# Tuning a nanobody against a DUF7832 domain-containing protein

The target is a DUF7832 domain-containing protein from Cytophagales.

Target sequence: MLYDQANDHQNKEEFMDLSLTHAHTHIGVFLGWIVQNDLASEDFEDEAGLQIRHFLQRSISCCIFSELWDGTISDDMLNNEAKKFADAYYATGNYIQDYRKIFPKHECMYLVEDTWGNYKKVAKILDMRFLEWKNMNS

Starting nanobody sequence: QVQLQESGGGLVQPGGSLRLSCAASGFDVSDRGMRWYRQAPGEEREFVAFIRGYNGKTNYADSVKGRFTISRDNGKNTLYLQMNSLKPEDTAVYFCVAKQFRRGPSWGQGTQVTVSS

Here is the predicted structure of the unmutated complex.
């Protein structure tokens, strides 16, 4: 299952004339959170080891990390637990909804800056949502 | 092209030690997660040990914890499995594995370890 693809966002009315790079920020934040929490599939984690190391060392940004992996979030990138979470949270539109709510002053979600401060804001919400989801499914 | 070649297998007495080597080419062992698997006769391949690419943390099957140590030498581009306190149930062909995204795993040819009196 494909949960998100950066290319699909360029067809949205809200995207306007933005560079495709702007579609990678929210995708890269989610992917970064996945690898930071050991939620990647074995195949993805093993092959992406260099890029994961660079991300965790803050040597590449969320947007760059997403670009390196074609702007995709798909089930074969996720371990079994994370796939079930993504089915309940990402596939339902709830991640995008939360992402917009975290940045209420941004007129357009694609203008959210690719910064570690913004990553941490989203990661806090992802931590909370993941814990809530685990408690309901325990 | 990813290539893996195991060596260091052999016959050893119970309680003995052996170190397996896996020479890698086509990638840097420090850039990927690397694994050891084993296959006893008539059995499916089973997980033995993992070393994570990005931080070097290790995980082991319960059956080998405290006895086996996975490590790597980046200068030689080689993965190791140090096996201590060997038991007859450790008898198997041992494989190093590089898992790949959407392309299936790359396996070495295997090296035989036999633990017998």
């Amino acid at each position: 299952m494909l949960y998100d693809q950066a290319n699909d966002h360029q067809n949205k009315e809200e995207f306007m004339d933005l560079s495709l790079t702007h579609a990678h920020t929210h995708i890269g934040v989610f992917l970064g959170w996945i690898v930071q929490n050991d939620l990647a599939s074995e195949d993805f984690e093993d092959e992406a080891g260099l890029q994961i190391r660079h991300f965790l060392q803050r040597s590449i940004s969320c947007c760059i990390f997403s670009e390196l992996w074609d702007g995709t979030i798909s089930d074969d990138m996720l371990n079994n637990e994370a796939k079930k979470f993504a089915d309940a949270y990402y596939a339902t539109g709830n991640y995008i909804q939360d992402y917009r709510k975290i940045f209420p002053k941004h007129e357009c979600m694609y203008l959210v800056e690719d910064t570690w401060g913004n990553y941490k804001k989203v990661a806090k919400i992802l931590d909370m949502r993941f814990l809530e989801w685990k408690n309901m499914n325990s | 092209q990813v290539q893996l070649q195991e060596s260091g297998g052999g016959l050893v007495q119970p309680g003995g030690s052996l170190r397996l080597s896996c020479a890698a080419s086509g990638f840097d062992v420090s850039d990927r997660g690397m694994r050891w698997y084993r296959q006893a006769p008539g059995e499916e391949r089973e997980f033995v040990a993992f070393i994570r690419g990005y931080n070097g943390k290790t995980n082991y099957a319960d059956s080998v914890k405290g006895r086996f140590t996975i490590s790597r030498d980046n200068g030689k581009n080689t993965l190791y499995l140090q096996m201590n306190s060997l038991k007859p149930e450790d008898t198997a062909v041992y494989f190093c594995v590089a898992k790949q995204f959407r392309r299936g795993p790359s396996w070495g040819q295997g090296t035989q370890v036999t633990v017998s009196s």

All structures and binding effects described here are computed, and none has been tested by experiment.

## 1. Phe101Tyr

The first variant adds a hydroxyl group to Phe101, in the nanobody's third binding loop, CDR3. The original residue nestles among the target's Asp43, Phe44, Glu47, Trp69, Asp76 and Met77, and makes a backbone hydrogen bond with Glu47.

Predicted affinity decreases sharply, so the starting design is kept. The variant cannot be placed reliably on the target, leaving its contacts unknown. A plausible explanation is that the partly hydrophobic pocket has no room for an extra polar group at the tip of the ring.

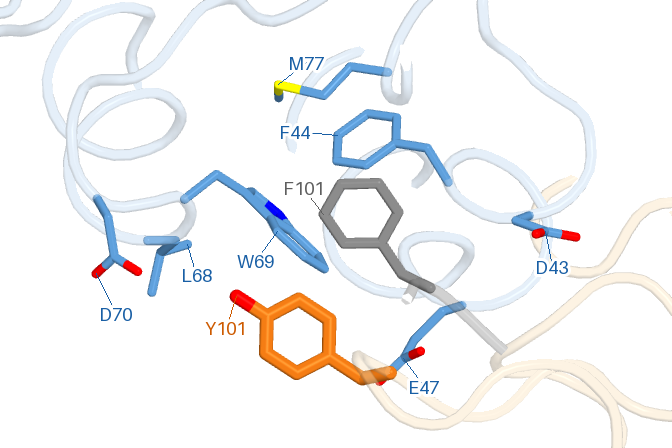
Phe101Tyr laid onto the earlier design's pose, with the old side chain in gray, the new one in orange and target residues, including Phe44, Trp69 and Met77, in blue. The close-ups each come from a single predicted structure, whose polar contacts are dashed; the text follows the consensus of the predictions, so the two can differ.

## 2. Gly33Asn

In the nanobody's CDR1, Gly33 forms a backbone-to-backbone hydrogen bond with the target's Asp46. Mutating it to asparagine introduces a polar side chain.

This variant is expected to be a much weaker binder and is set aside. Its modeled position is uncertain. Glycine lets two backbones approach closely, and a side chain here may push them apart or distort the loop.

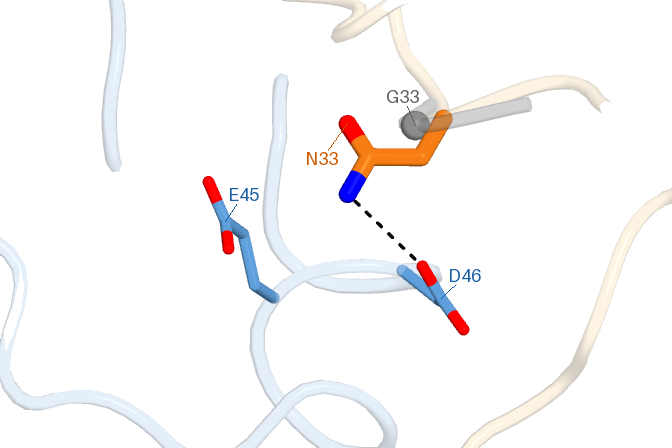
Gly33Asn beside the target's Glu45 and Asp46.

## 3. Arg35Trp/Arg103Tyr

Two nanobody arginines become aromatic residues. Arg35 in CDR1 rests against the target's Glu42 and forms salt bridges with Glu42 and Asp46, while Arg103 in CDR3 pairs with the target's Glu47.

Computed binding goes down steeply, and neither mutation is kept. No dependable model of the complex emerges. Neutral rings cannot form salt bridges with these acidic residues, which probably matters, although the loss cannot be assigned to either mutation alone.

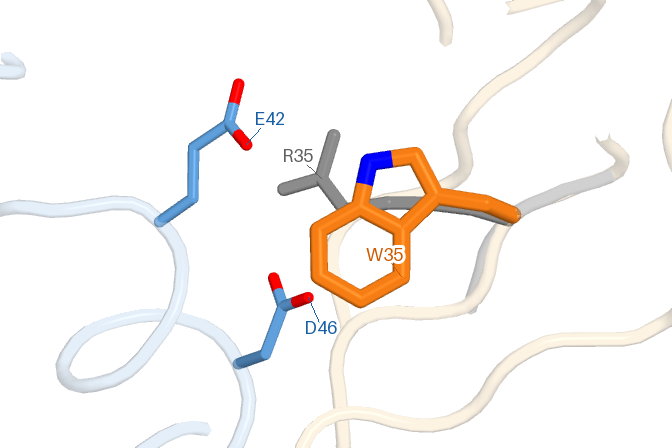
Arg35Trp laid onto the earlier design's pose, near the target's Glu42 and Asp46.

## 4. Phe101Arg

Arginine replaces the nanobody's Phe101, which touches both the target's acidic Asp43, Glu47 and Asp76 and its hydrophobic Phe44, Trp69 and Met77.

The mutation is predicted to weaken binding greatly, and the starting design stays. Where the arginine would settle is unclear. A positive charge could complement the acidic residues, but that apparently does not make up for removing a ring from the hydrophobic ones.

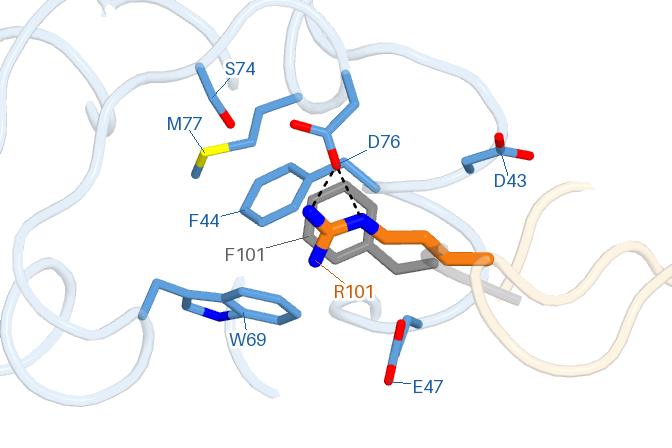
Phe101Arg among target residues including Asp43, Phe44, Glu47, Trp69 and Asp76.

## 5. Arg103Lys

This mutation exchanges one positive side chain for another at the nanobody's Arg103, the salt-bridge partner of the target's Glu47.

The variant is predicted to bind far worse, so arginine stays. There is no trustworthy structure to inspect, but charge alone seems insufficient. Lysine is shorter and lacks arginine's flat guanidinium group, so it may fail to meet the carboxylate at a suitable distance and angle.

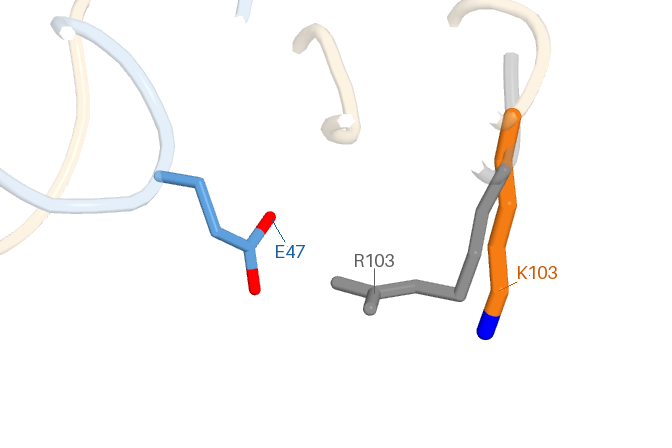
Arg103Lys next to the target's Glu47.

## 6. Arg35Ser

The nanobody's Arg35, which bridges to the target's Glu42 and Asp46, now changes on its own to a small, neutral serine.

Predicted affinity decreases by a wide margin, and the mutation is dropped. The binding arrangement is unresolved. Serine has neither the reach nor the charge of arginine, and the same loss of charge pairing may have contributed to the result for Arg35Trp/Arg103Tyr.

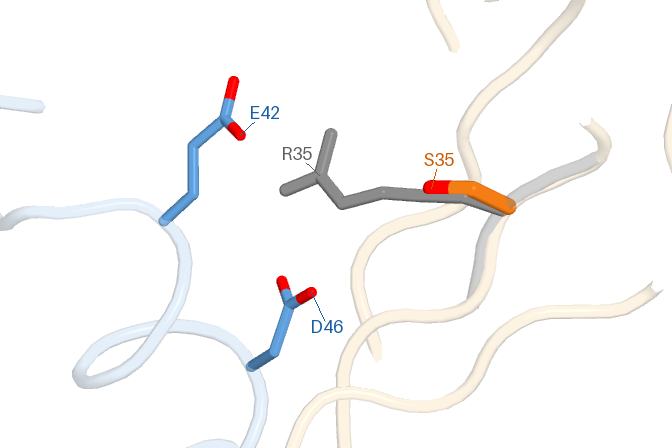
Arg35Ser overlaid on the earlier design's pose, with the target's Glu42 and Asp46.

## 7. Arg32His/Gly33His

Adjacent CDR1 residues both become histidine. The nanobody's Arg32 lies against the target's Asp46, the same residue whose backbone bonds to that of Gly33.

Together the mutations are predicted to weaken binding severely, and both are discarded. The new contacts cannot be read with confidence. A ring at position 33 may crowd the backbone contact, as suspected for asparagine, and mostly neutral histidine gives up the charge at position 32. This variant does not separate those effects.

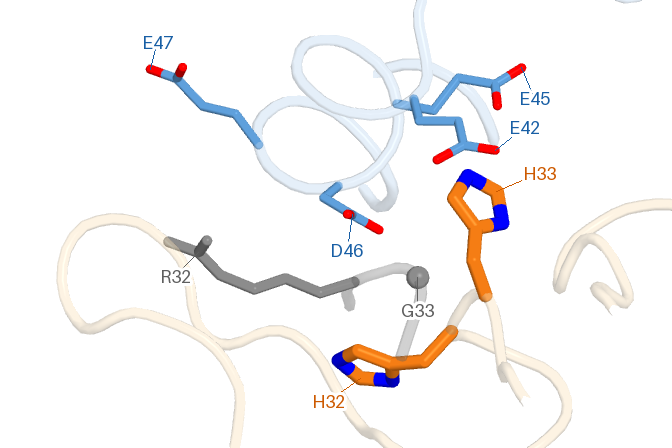
Arg32His/Gly33His with the target's Glu42, Glu45, Asp46 and Glu47.

## 8. Arg35Lys/Lys99Ser

Lysine replaces the nanobody's Arg35, the partner of the target's Glu42 and Asp46. Serine replaces Lys99 in CDR3, which also forms a salt bridge with Glu42 and leans on the target's Asp43 and Asp46.

The result is expected to be a far weaker binder, leaving the starting design in place. Modeling gives no convincing complex. Shortening one positive side chain and removing the other could leave this acidic cluster poorly matched, though each mutation's share is unknown.

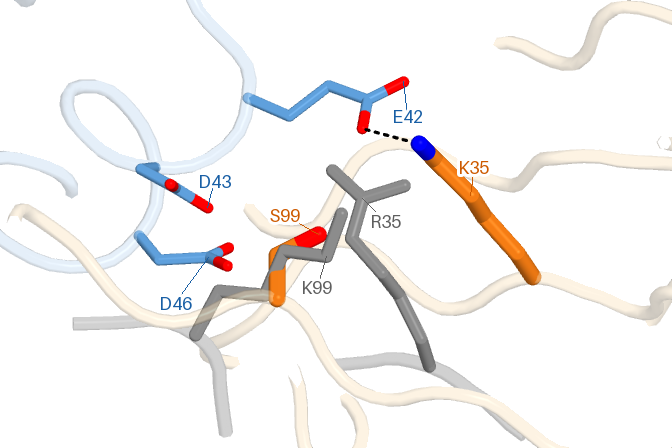
Arg35Lys/Lys99Ser near the target's Glu42, Asp43 and Asp46.

## 9. Phe101Ile

Isoleucine, a branched hydrophobic residue, takes the place of the nanobody's Phe101 in the pocket lined by the target's Phe44, Trp69 and Met77.

Computed binding goes down substantially, so phenylalanine is retained. The variant has no well-defined placement. Hydrophobicity alone appears inadequate: isoleucine is smaller and probably cannot reproduce the broad, flat contact of an aromatic ring.

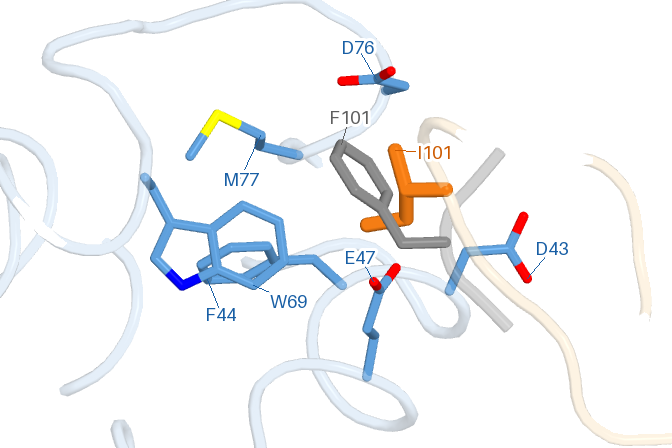
Phe101Ile among target residues including Phe44, Trp69 and Met77.

## 10. Phe101Glu

This variant puts glutamate in place of the nanobody's Phe101, whose pocket also includes the target's Asp43, Glu47 and Asp76.

It is predicted to bind much worse, and the starting sequence remains the best design so far. Its contacts are uncertain, but a carboxylate would likely be repelled by those acidic neighbors and be costly to bury. Taken together, the substitutions here suggest a pocket closely matched to phenylalanine in both shape and chemistry.

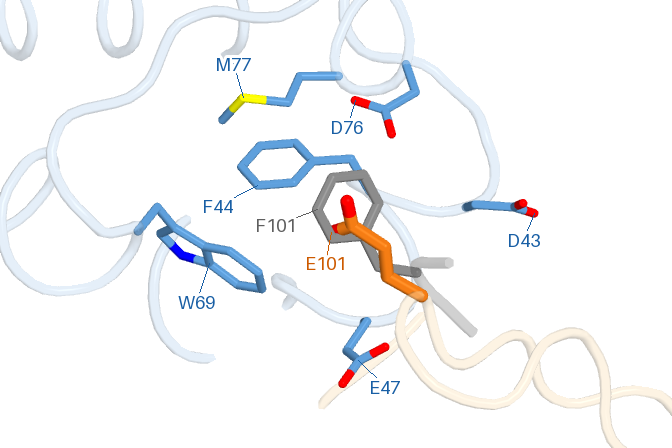
Phe101Glu superimposed on the earlier design's pose, with target residues including Asp43, Glu47 and Asp76.

## 11. Gln100Arg

Gln100 in the nanobody's CDR3 only grazes the target's Asp43 and Glu47. The mutation replaces its neutral amide with a longer, positive side chain.

Predicted affinity increases, and this variant becomes the best design so far. Arg100 makes equally slight contact with the same residues, so direct contacts do not explain the gain. Longer-range attraction to the acidic surface is one possibility.

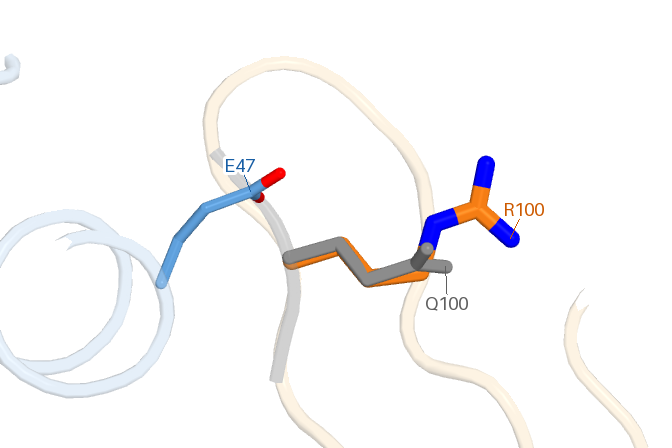
Gln100Arg near the target's Glu47.

## 12. Gly53Ala/Arg102Tyr

With Arg100 in place, two more nanobody positions change. Gly53 in CDR2 makes a backbone hydrogen bond with the target's Arg53. Arg102 in CDR3 hydrogen-bonds to the target's Ser74 and lies against Asp76, forming a salt bridge with it.

Computed binding goes down markedly from the best design so far, and the pair is rejected. No reliable binding geometry is found. Tyrosine cannot keep the salt bridge, and alanine may strain a turn that suits glycine. Either or both could be responsible.

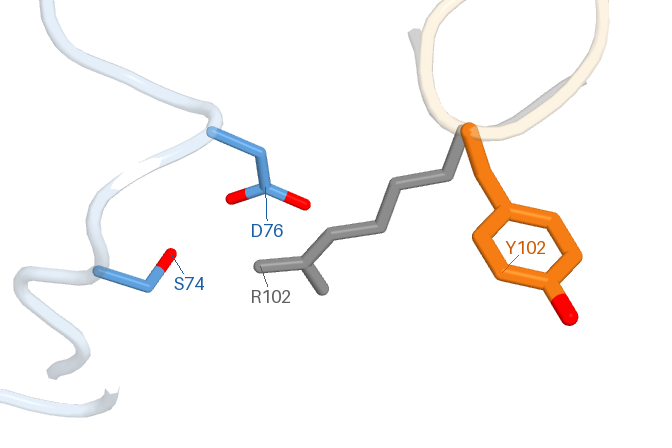
Arg102Tyr laid onto the earlier design's pose, beside the target's Ser74 and Asp76.

## 13. Arg32Leu

The nanobody's Arg32, which rests on the target's Asp46, becomes leucine while neighboring Gly33 is left intact.

This variant is expected to be a much weaker binder and is not carried forward. Its position on the target is in doubt. Although Arg32 has no modeled salt bridge, its charge and length may suit the acidic surroundings or support the shape of CDR1. Either role would also fit the result for Arg32His/Gly33His.

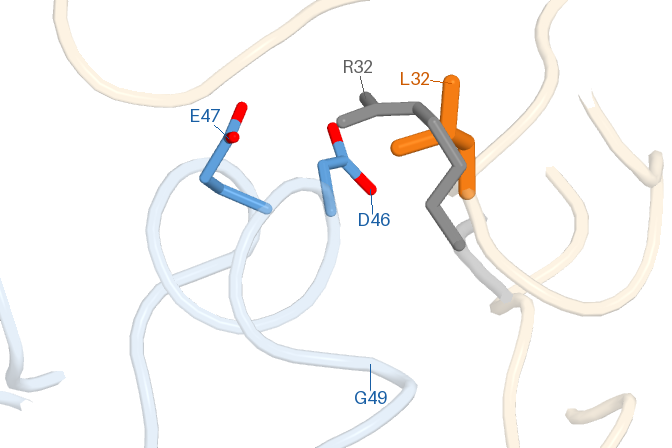
Arg32Leu with the target's Asp46, Glu47 and Gly49.

## 14. Ser30Asn/Lys99Arg

Ser30 in the nanobody's CDR1 makes a backbone hydrogen bond with the target's Arg53. Lys99, in the best design so far, pairs with the target's Glu42 and touches Asp46. They become asparagine and arginine, respectively.

The combination is predicted to strengthen binding, and both mutations join Gln100Arg. Asn30 preserves the backbone bond. Arg99 keeps the lysine's contacts and also reaches the target's Asp43, lying against it and forming a new salt bridge. The broader guanidinium group is a plausible source of the gain, but a contribution from Asn30 cannot be excluded.

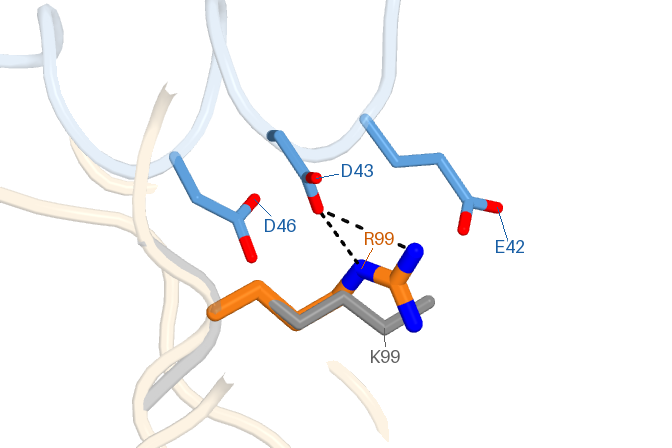
Lys99Arg with the target's Glu42, Asp43 and Asp46.

## 15. Asn55Asp

Asn55 in the nanobody's CDR2 has no persistent contact with the target. Aspartate keeps roughly the same shape and adds a negative charge.

The variant is predicted to bind better and becomes the best design so far. Asp55 makes no lasting contact either, and the nanobody's Arg52 loses its salt bridge with the target's Glu45. These contacts do not account for the improvement, which might instead reflect a change in the loop's preferred shape.

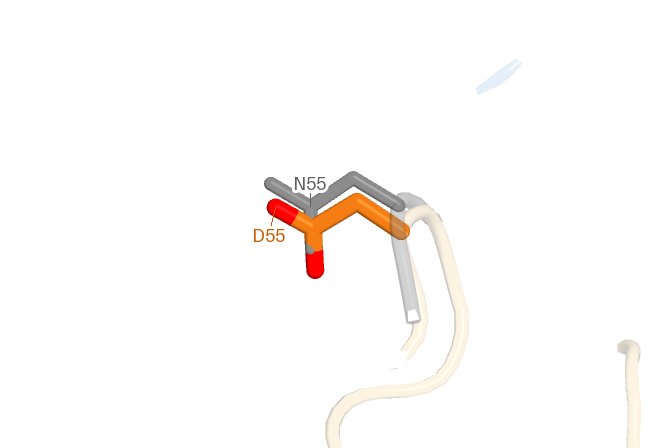
Asn55Asp, with no target residue close enough to be drawn.

## 16. Arg52Ser

In the best design so far, Arg52 in CDR2 forms a salt bridge with the target's Asp38 and still lies against Glu45. This variant shortens it to serine.

Predicted affinity decreases, so arginine is kept. Ser52 has no sustained contact with the target. Nearby, the nanobody's Tyr54 gains a hydrogen bond to the target's Glu45 but loses its backbone hydrogen bond with the target's Arg53. That exchange apparently fails to compensate for the missing salt bridge and packing.

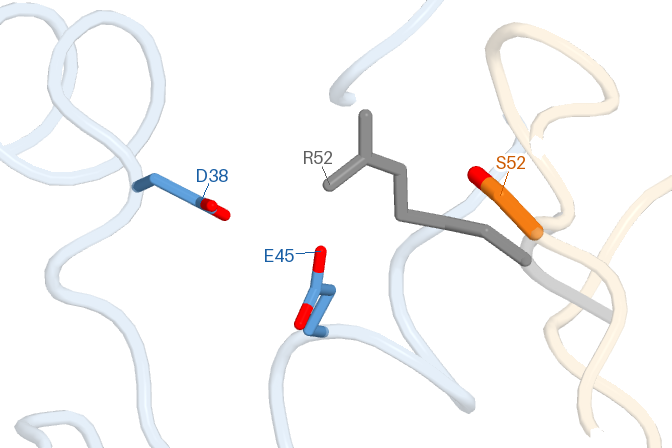
Arg52Ser near the target's Asp38 and Glu45.

## The final design and what the target favors

The best design overall is variant 15, which carries Ser30Asn/Asn55Asp/Lys99Arg/Gln100Arg. It is expected to be a much stronger binder than the starting nanobody, and its interface is modeled with confidence.

Final nanobody sequence: QVQLQESGGGLVQPGGSLRLSCAASGFDVNDRGMRWYRQAPGEEREFVAFIRGYDGKTNYADSVKGRFTISRDNGKNTLYLQMNSLKPEDTAVYFCVARRFRRGPSWGQGTQVTVSS

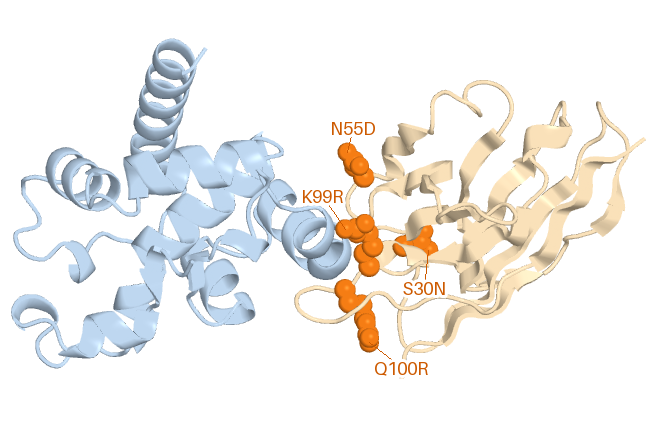
The whole final complex, with the target in pale blue, the nanobody in pale orange and the side chains that differ from the start as orange spheres.

The predictions favor an aromatic anchor supported by arginines. At nanobody position 101, phenylalanine fits against the target's Phe44, Trp69 and Met77, and is strongly preferred to tyrosine, isoleucine, arginine or glutamate. The nanobody's arginines meet the target's acidic residues: Arg35 pairs with Asp46, Arg52 with Asp38, Arg99 with Glu42 and Asp43, Arg102 with Asp76, and Arg103 with Glu47. Arginine is also favored at positions 32 and 100 without forming salt bridges. Placement and shape seem to matter more than net charge, since lysine does not substitute at 103 and aspartate is favored at 55, outside the contact surface.

The nanobody's Asp31 and Tyr54 also carry the modeled interface, with Asp31 engaging the target's Leo50 and Arg53, and Tyr54 lying against its Ile52, Arg53 and Leu56. Neither is mutated here, so their alternatives are unknown. Positions 30, 33 and 53 of the nanobody contribute backbone hydrogen bonds. Glycine is favored at 33 and is the cautious choice at 53, where the only evidence comes from a double mutation.

Against this target, the predictions argue for leaving Phe101 intact, giving the backbone contacts room, and avoiding shorter or neutral replacements for the interface arginines.